The starting design was a 73-residue minibinder directed at a DUF3833 family protein from Prosthecobacter sp.

Target sequence: MSLVSHALAWVTLGLCLCGGLASCSGSRARDFADKGPPLDPKAYFSGHLQSSGMVQNHGGKVRDEFTTRIHGVPSQKGLLLIQDFTFASGRKVHRVWDIDVLDAHHFEGEASDGVGLARGEAWGNAFEWNYTLAVPKGGRKFDINFHQIMLLQPDGTLLNRAQFGKFGLRLGTVTESFRKLPR

Starting binder sequence: MDEELKKKIAEEANKLAKEVLKTGKAAEVEFEFGEYPVKIKAYLGLTGRIIFEVLIEHNGEKEFLAEARDAKQ

A model of the two together, with the target as the first chain:
């Protein structure tokens, strides 16, 4: 119970603090476990989609608007998601997600412009996704954390709200709507 | 996509896969297929797969494709 127990307590406390600070903001996908229509993210994002969205700063001012073209390529264990963003500012972003489906509820992946592993969960009509991107600004790159929750609507539209920030400070939000394109 | 171009991309991707597996480092190649500049980049992802990103330019427009393969030893 002496030094070993003390060392274990420190490790446990450290993990709880890091986990708590990183995971405590906003709605969680599990909060939607009893809500429909059910979202299967792999199935939903397979094929061709498009989206429209906006970026707001912390104060709520709209700083940009965008559209995306999306092509999801399913495999036995996952999904490769190709995203092409066009911003009203003229900026274009190309991102590839390599996503692993761990089980019915758990997902992880990596973005082509990402830092580390992304993780997420699907419950009910919700898909939660957490990741870090290396975002260029002013000739430098900044690691920006994103936490987003997507909610499938009865009409097949997928509504997304993401919060992004750095150093524990929320810098802004993204609001986005996806729809599947006919095949 | 042109079947000849598809075949050429597959050939080059296979060479890059071998290089990535041997070195552990990202590798890329650029070539022209007729009038079509093509760039292929390959790298190991954290999920244990080799990711291929393909950029094809045609009539001033860019087309992006991607593929993932298990990195078997």
């Amino acid at each position: 119970m002496s030094l070993v127990s003390h060392a274990l307590a420190w490790v446990t406390l450290g993990l709880c603090l890091c986990g708590g600070l990183a995971s405590c903001s906003g709605s969680r996908a599990r909060d939607f476990a009893d809500k429909g229509p059910p979202l299967d993210p792999k199935a939903y994002f397979s094929g061709h989609l498009q989206s429209s969205g906006m970026v707001q700063n912390h104060g709520g001012k709209v700083r940009d608007e965008f559209t995306t073209r999306i092509h999801g390529v399913p495999s036995q264990k996952g999904l490769l998601l190709i995203q092409d963003f066009t911003f009203a500012s003229g900026r274009k972003v190309h991102r590839v997600w390599d996503i692993d489906v761990l089980d019915a509820h758990h997902f992880e992946g990596e973005a082509s412009d990402g830092v580390g592993l992304a993780r997420g969960e699907a419950w009910g009509n919700a898909f939660e996704w957490n990741y870090t991107l290396a975002v260029p600004k002013g000739g430098r790159k900044f690691d920006i954390n994103f936490h987003q929750i997507m909610l499938l609507q009865p009409d097949g539209t997928l509504l997304n709200r993401a919060q992004f920030g750095k150093f524990g400070l929320r810098l802004g939000t993204v609001t986005e709507s996806f729809r599947k394109l006919p095949r | 996509m042109d079947e000849e171009l598809k075949k050429k991309i597959a050939e080059e991707a296979n060479k890059l896969a071998k290089e990535v597996l041997k070195t552990g480092k990202a590798a890329e190649v650029e070539f022209e297929f007729g009038e079509y500049p093509v760039k292929i980049k390959a790298y190991l992802g954290l999920t244990g797969r080799i990711i291929f990103e393909v950029l094809i330019e045609h009539n001033g427009e860019k087309e992006f494709l991607a593929e993932a393969r298990d990195a078997k030893q």

The binder lay against a group of target strands and their adjoining loops. From its fourth strand, F64 packed on target H94, A66 on L80 and I82, and A68 on L80. From its third, E53 rested on target V96 and I51 on D98, while R49 formed salt bridges with D98 and D100. In the preceding loop, binder T47 hydrogen-bonded to target D98, and L46 lay against E110, G116 and L117, with a backbone hydrogen bond to E110.

All structures and binding effects described here were computed, not measured. Each candidate was compared with the parent sequence, meaning the best design up to that point.

## Candidate 1: Y43F and A68S

The mutations Y43F and A68S together ranked worse than the starting design. Binder Y43, on the second strand, had only grazed target S112, and A68 had packed on L80. The candidate could not be placed confidently on the target, so its contacts offered no explanation.

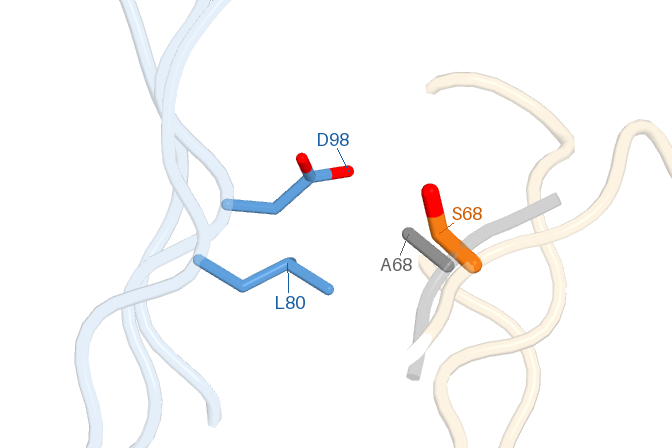
A68S near target L80 and D98, with the old side chain in gray, the new one in orange and target residues in blue. Dashes in these pictures mark polar contacts in a single prediction; the discussion ignores those that don't recur across predictions.

## Candidate 2: G45N and L46I

With G45N and L46I, predicted binding was far stronger, and this pair entered the parent sequence. On the second strand, G45 had hardly reached target E110, whereas N45 packed on it and hydrogen-bonded to D98. I46 kept the backbone hydrogen bond and the packing on E110 and G116, but not L117. Binder T47 lost its bond to D98. An amide is a plausible partner for this acidic surface, although neither mutation could be credited separately.

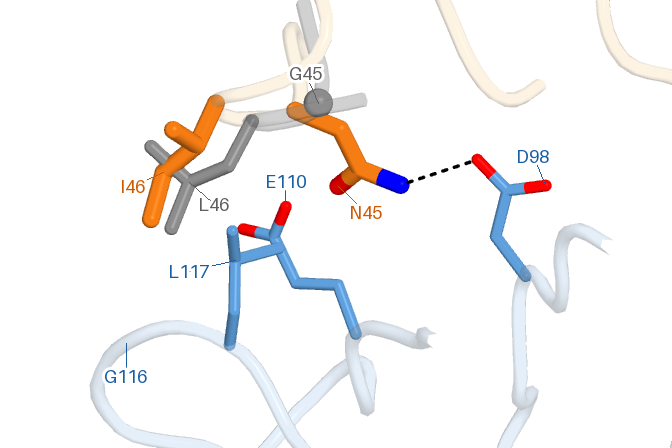
L46I and G45N beside target D98, E110, G116 and L117.

## Candidate 3: I51L

I51L was strongly disfavored by the calculation. Both isomers packed on target D98, so the contacts did not account for the difference. Isoleucine branches at its beta carbon and generally suits strands better than leucine, which may have mattered here.

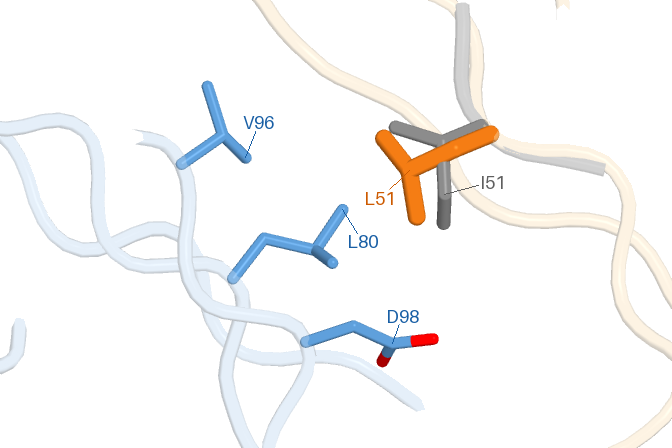
I51L with target L80, V96 and D98.

## Candidate 4: A68Y

The predicted effect of A68Y was strongly negative. Tyrosine retained alanine's packing on target L80 and also reached S75, packing against it and forming a hydrogen bond. The added contacts did not pay off, perhaps because the ring disturbed the fit of the fourth strand.

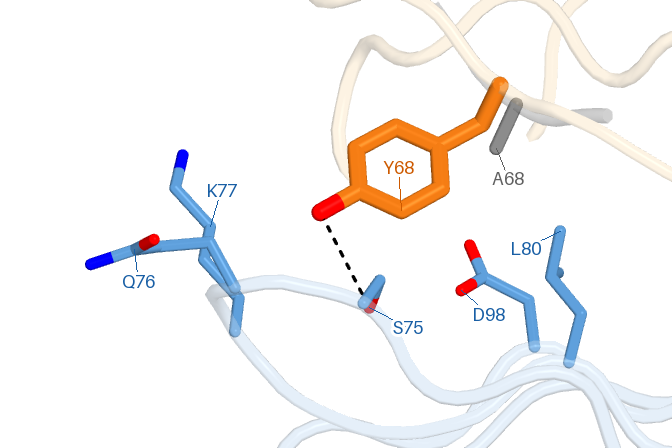
A68Y among target S75, Q76, K77, L80 and D98.

## Candidate 5: I46H and A68F

Combining I46H with A68F ranked far worse. In the parent sequence, I46 had rested on target E110 and G116, and A68 on L80, but no reliable pose emerged for the candidate. A bulky ring at 68 may again have been costly, though the more polar histidine in the loop could also have contributed.

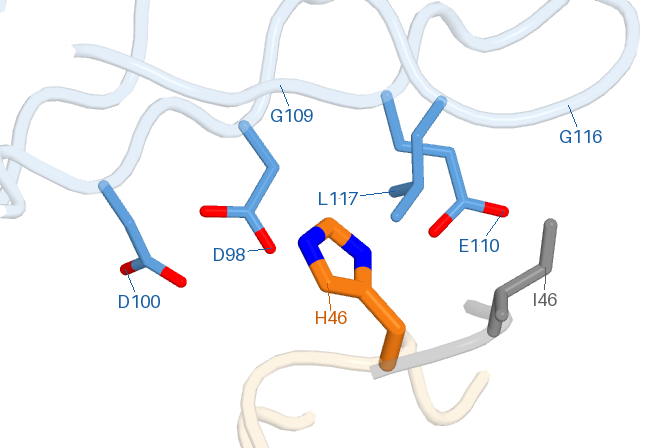
I46H near target D98, D100, G109, E110, G116 and L117.

## Candidate 6: E67D

E67D was expected to hurt binding. Either acid made only glancing contact with target L80, leaving the result unexplained by the interface. Aspartate's lower preference for strands was one possible cause.

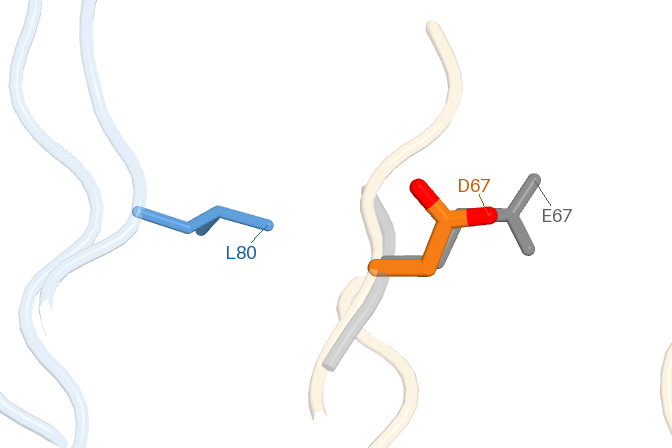
E67D beside target L80.

## Candidate 7: E53D

Predicted binding was stronger with E53D, which was carried forward. In the parent sequence, E53 hydrogen-bonded to target H94 and packed on V96. Aspartate kept both interactions and also packed on H94. Being one methylene shorter, it may have held its carboxylate against the histidine with less flexibility to give up.

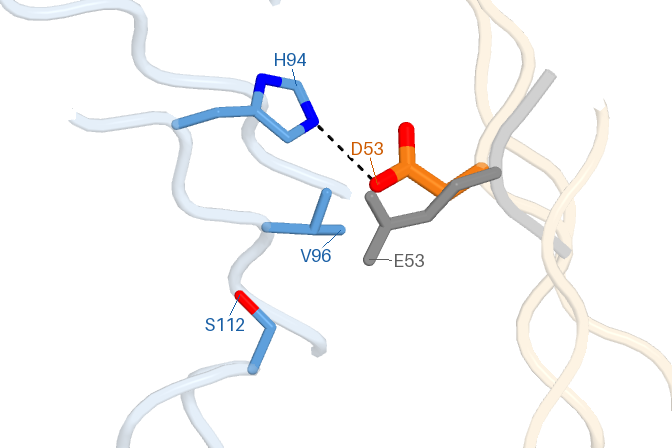
E53D with target H94, V96 and S112.

## Candidate 8: A68V

A68V ranked worse than the new parent sequence. Valine packed on target L80 as alanine had, and binder N45 gained a hydrogen bond to E110 elsewhere. No lost contact explained the decline, but together with the tyrosine result it suggested little room at position 68.

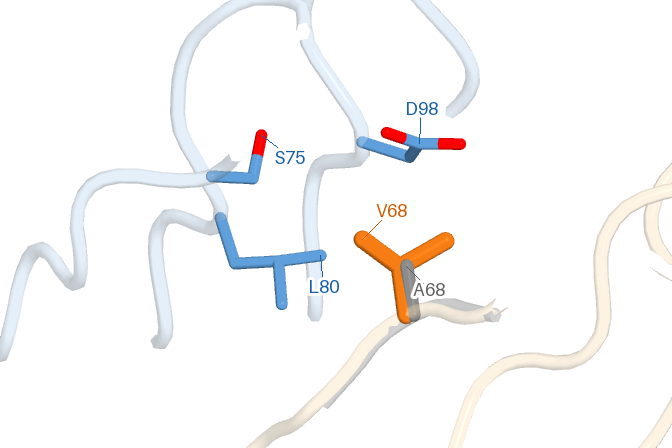
A68V near target S75, L80 and D98.

## Candidate 9: F64V

The calculation disfavored F64V. In the parent sequence, F64 spanned target I82, D84 and H94 and made a backbone hydrogen bond to H71. Valine retained only the packing on I82, suggesting that hydrophobicity was insufficient without the reach of the ring.

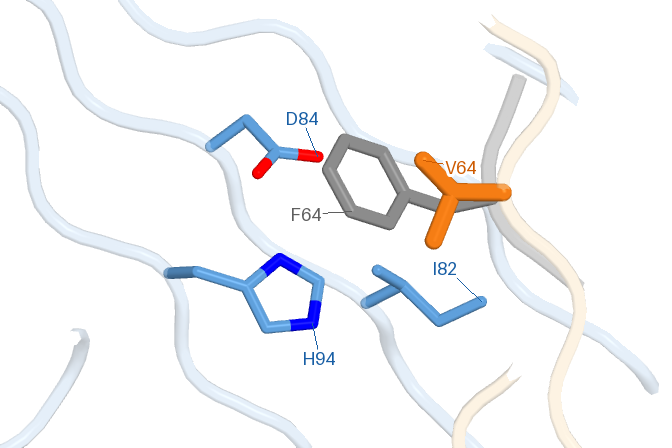
F64V facing target I82, D84 and H94.

## Candidate 10: F64Q

F64Q also weakened predicted binding. Glutamine packed on target H94 but lost I82, D84 and the backbone bond to H71. Each replacement had thus preserved a different part of phenylalanine's footprint, consistent with a site that preferred a broad aromatic face.

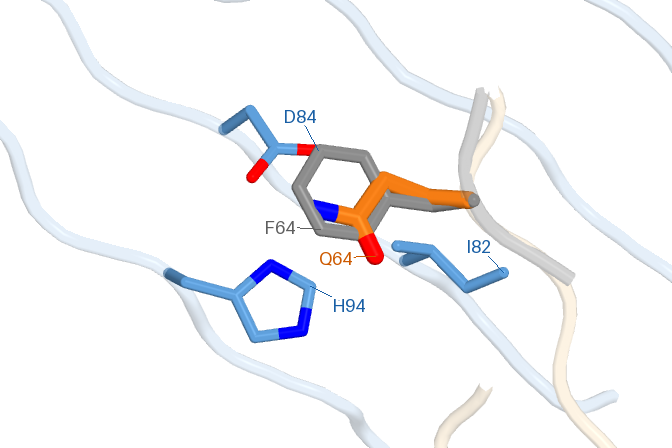
F64Q facing target I82, D84 and H94.

## Candidate 11: R49K and D53E

Together, R49K and D53E had a strongly negative predicted effect. K49 kept the salt bridges to target D98 and D100, packed on D98, and avoided arginine's close approach to the like-charged K77. E53 still packed on V96 but lost both the hydrogen bond and the packing with H94. Reversing the earlier gain at 53 probably contributed, and lysine's share remained unknown.

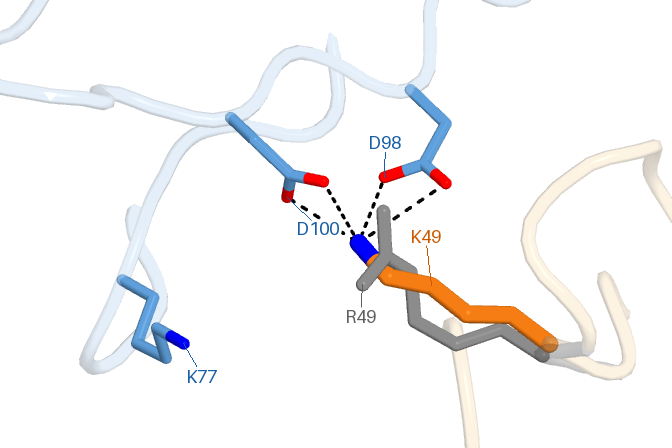
R49K with target K77, D98 and D100.

## Candidate 12: N45D and R49K

The candidate carrying N45D and R49K ranked far worse. Its position on the target was too uncertain for contacts to be assigned. Binder N45 had hydrogen-bonded to target D98 and packed on E110, so an aspartate there would plausibly be repelled by both acids. The simultaneous change to R49, the partner of D98 and D100, prevented a firm attribution.

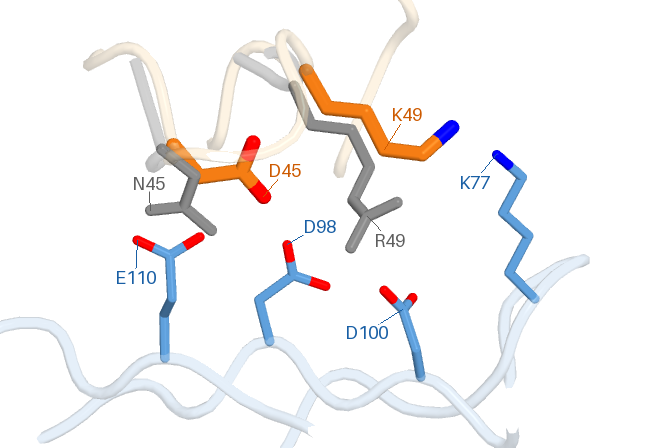
R49K and N45D near target K77, D98, D100 and E110, with the variant laid onto the parent sequence's pose.

## Candidate 13: D53S

Predicted binding was much weaker with D53S. Aspartate had engaged target H94 and V96, whereas the serine variant yielded no dependable complex. A short, neutral hydroxyl may have been a poor substitute for the carboxylate.

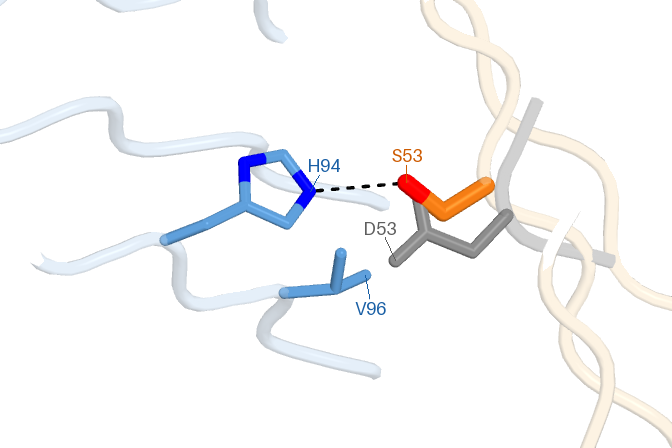
D53S beside target H94 and V96.

## Candidate 14: Y43F

Y43F alone left the ranking essentially unchanged and was not retained. Both rings packed on target S112, so the hydroxyl appeared dispensable, and binder D53 lost its packing on H94 without evident cost. This pointed toward A68S as the liability in the first candidate, although the parent sequence had since changed.

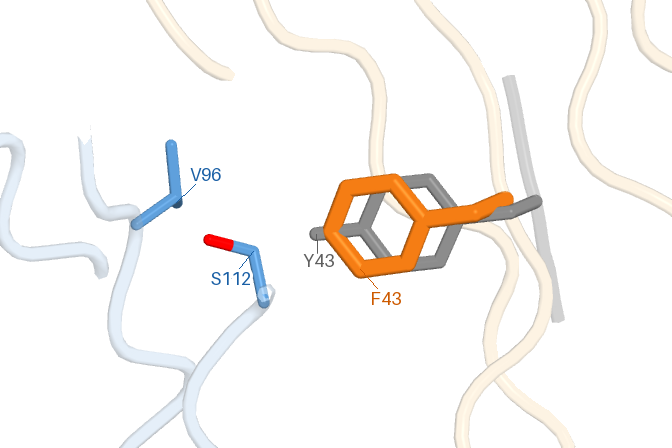
Y43F near target V96 and S112.

## Candidate 15: D53A

D53A was expected to hurt binding greatly. Alanine lost the hydrogen bond and packing with target H94 and scarcely met V96. As with serine, the result suggested that this position needed a carboxylate able to engage the histidine.

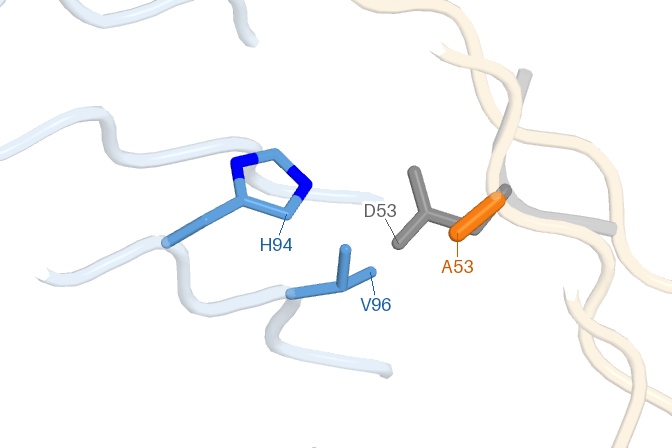
D53A beside target H94 and V96.

## Candidate 16: T47R

T47R ranked far better and was kept. In the parent sequence, T47 offered only a backbone hydrogen bond to target E110. Arginine preserved it, formed salt bridges with D98, D100, E108 and E110, hydrogen-bonded to the D98 backbone, and packed on G109, E110 and L117. Binder N45 also gained a hydrogen bond to E110, while D53 lost its packing on H94. The predicted gain most likely came from extending a long, positively charged side chain into this cluster of acids.

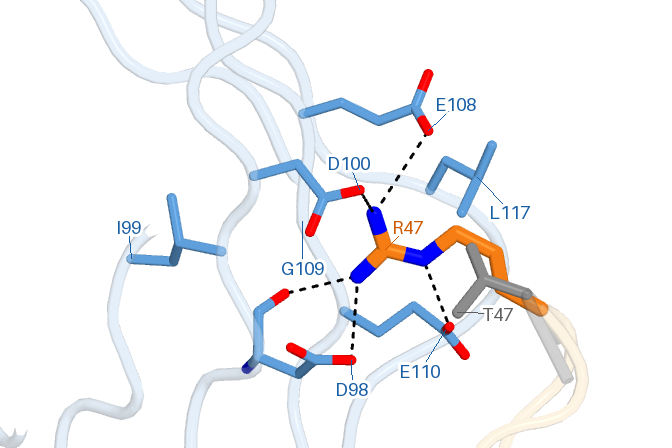
T47R among target D98, I99, D100, E108, G109, E110 and L117.

## The final design and the target's preferences

The best design carried G45N, L46I, T47R and E53D. It ranked far better than the starting design, and its interface was predicted with confidence.

Final binder sequence: MDEELKKKIAEEANKLAKEVLKTGKAAEVEFEFGEYPVKIKAYLNIRGRIIFDVLIEHNGEKEFLAEARDAKQ

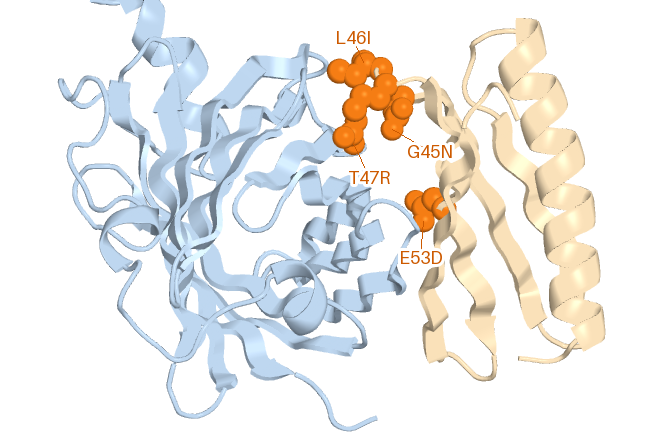
The final complex, with the target in pale blue, the binder in pale orange and side chains differing from the start as orange spheres.

The predictions favored meeting the target's acidic patch of D98, D100, E108 and E110 with positive charge and hydrogen-bond donors. Binder R47 gave the clearest evidence, accompanied by R49 and the neutral amide of N45. Beside them, I46 supplied packing and a backbone bond to target E110. The preferences at 45, 46 and 49 were less certain because those positions changed only in paired mutations.

Along the strands, the calculation favored isoleucine at binder position 51 against target D98, aspartate at 53 against H94, and phenylalanine at 64 across I82, D84 and H94. Binder A66 and A68 covered target L80, and position 68 fared best with alanine, while 43 accepted either tyrosine or phenylalanine. The predictions argued against added bulk at 68, replacing the ring at 64, lengthening or removing the acid at 53, and probably placing an acid at 45. Even the conservative I51L and E67D were disfavored, so preserving contacts was not enough to preserve predicted binding.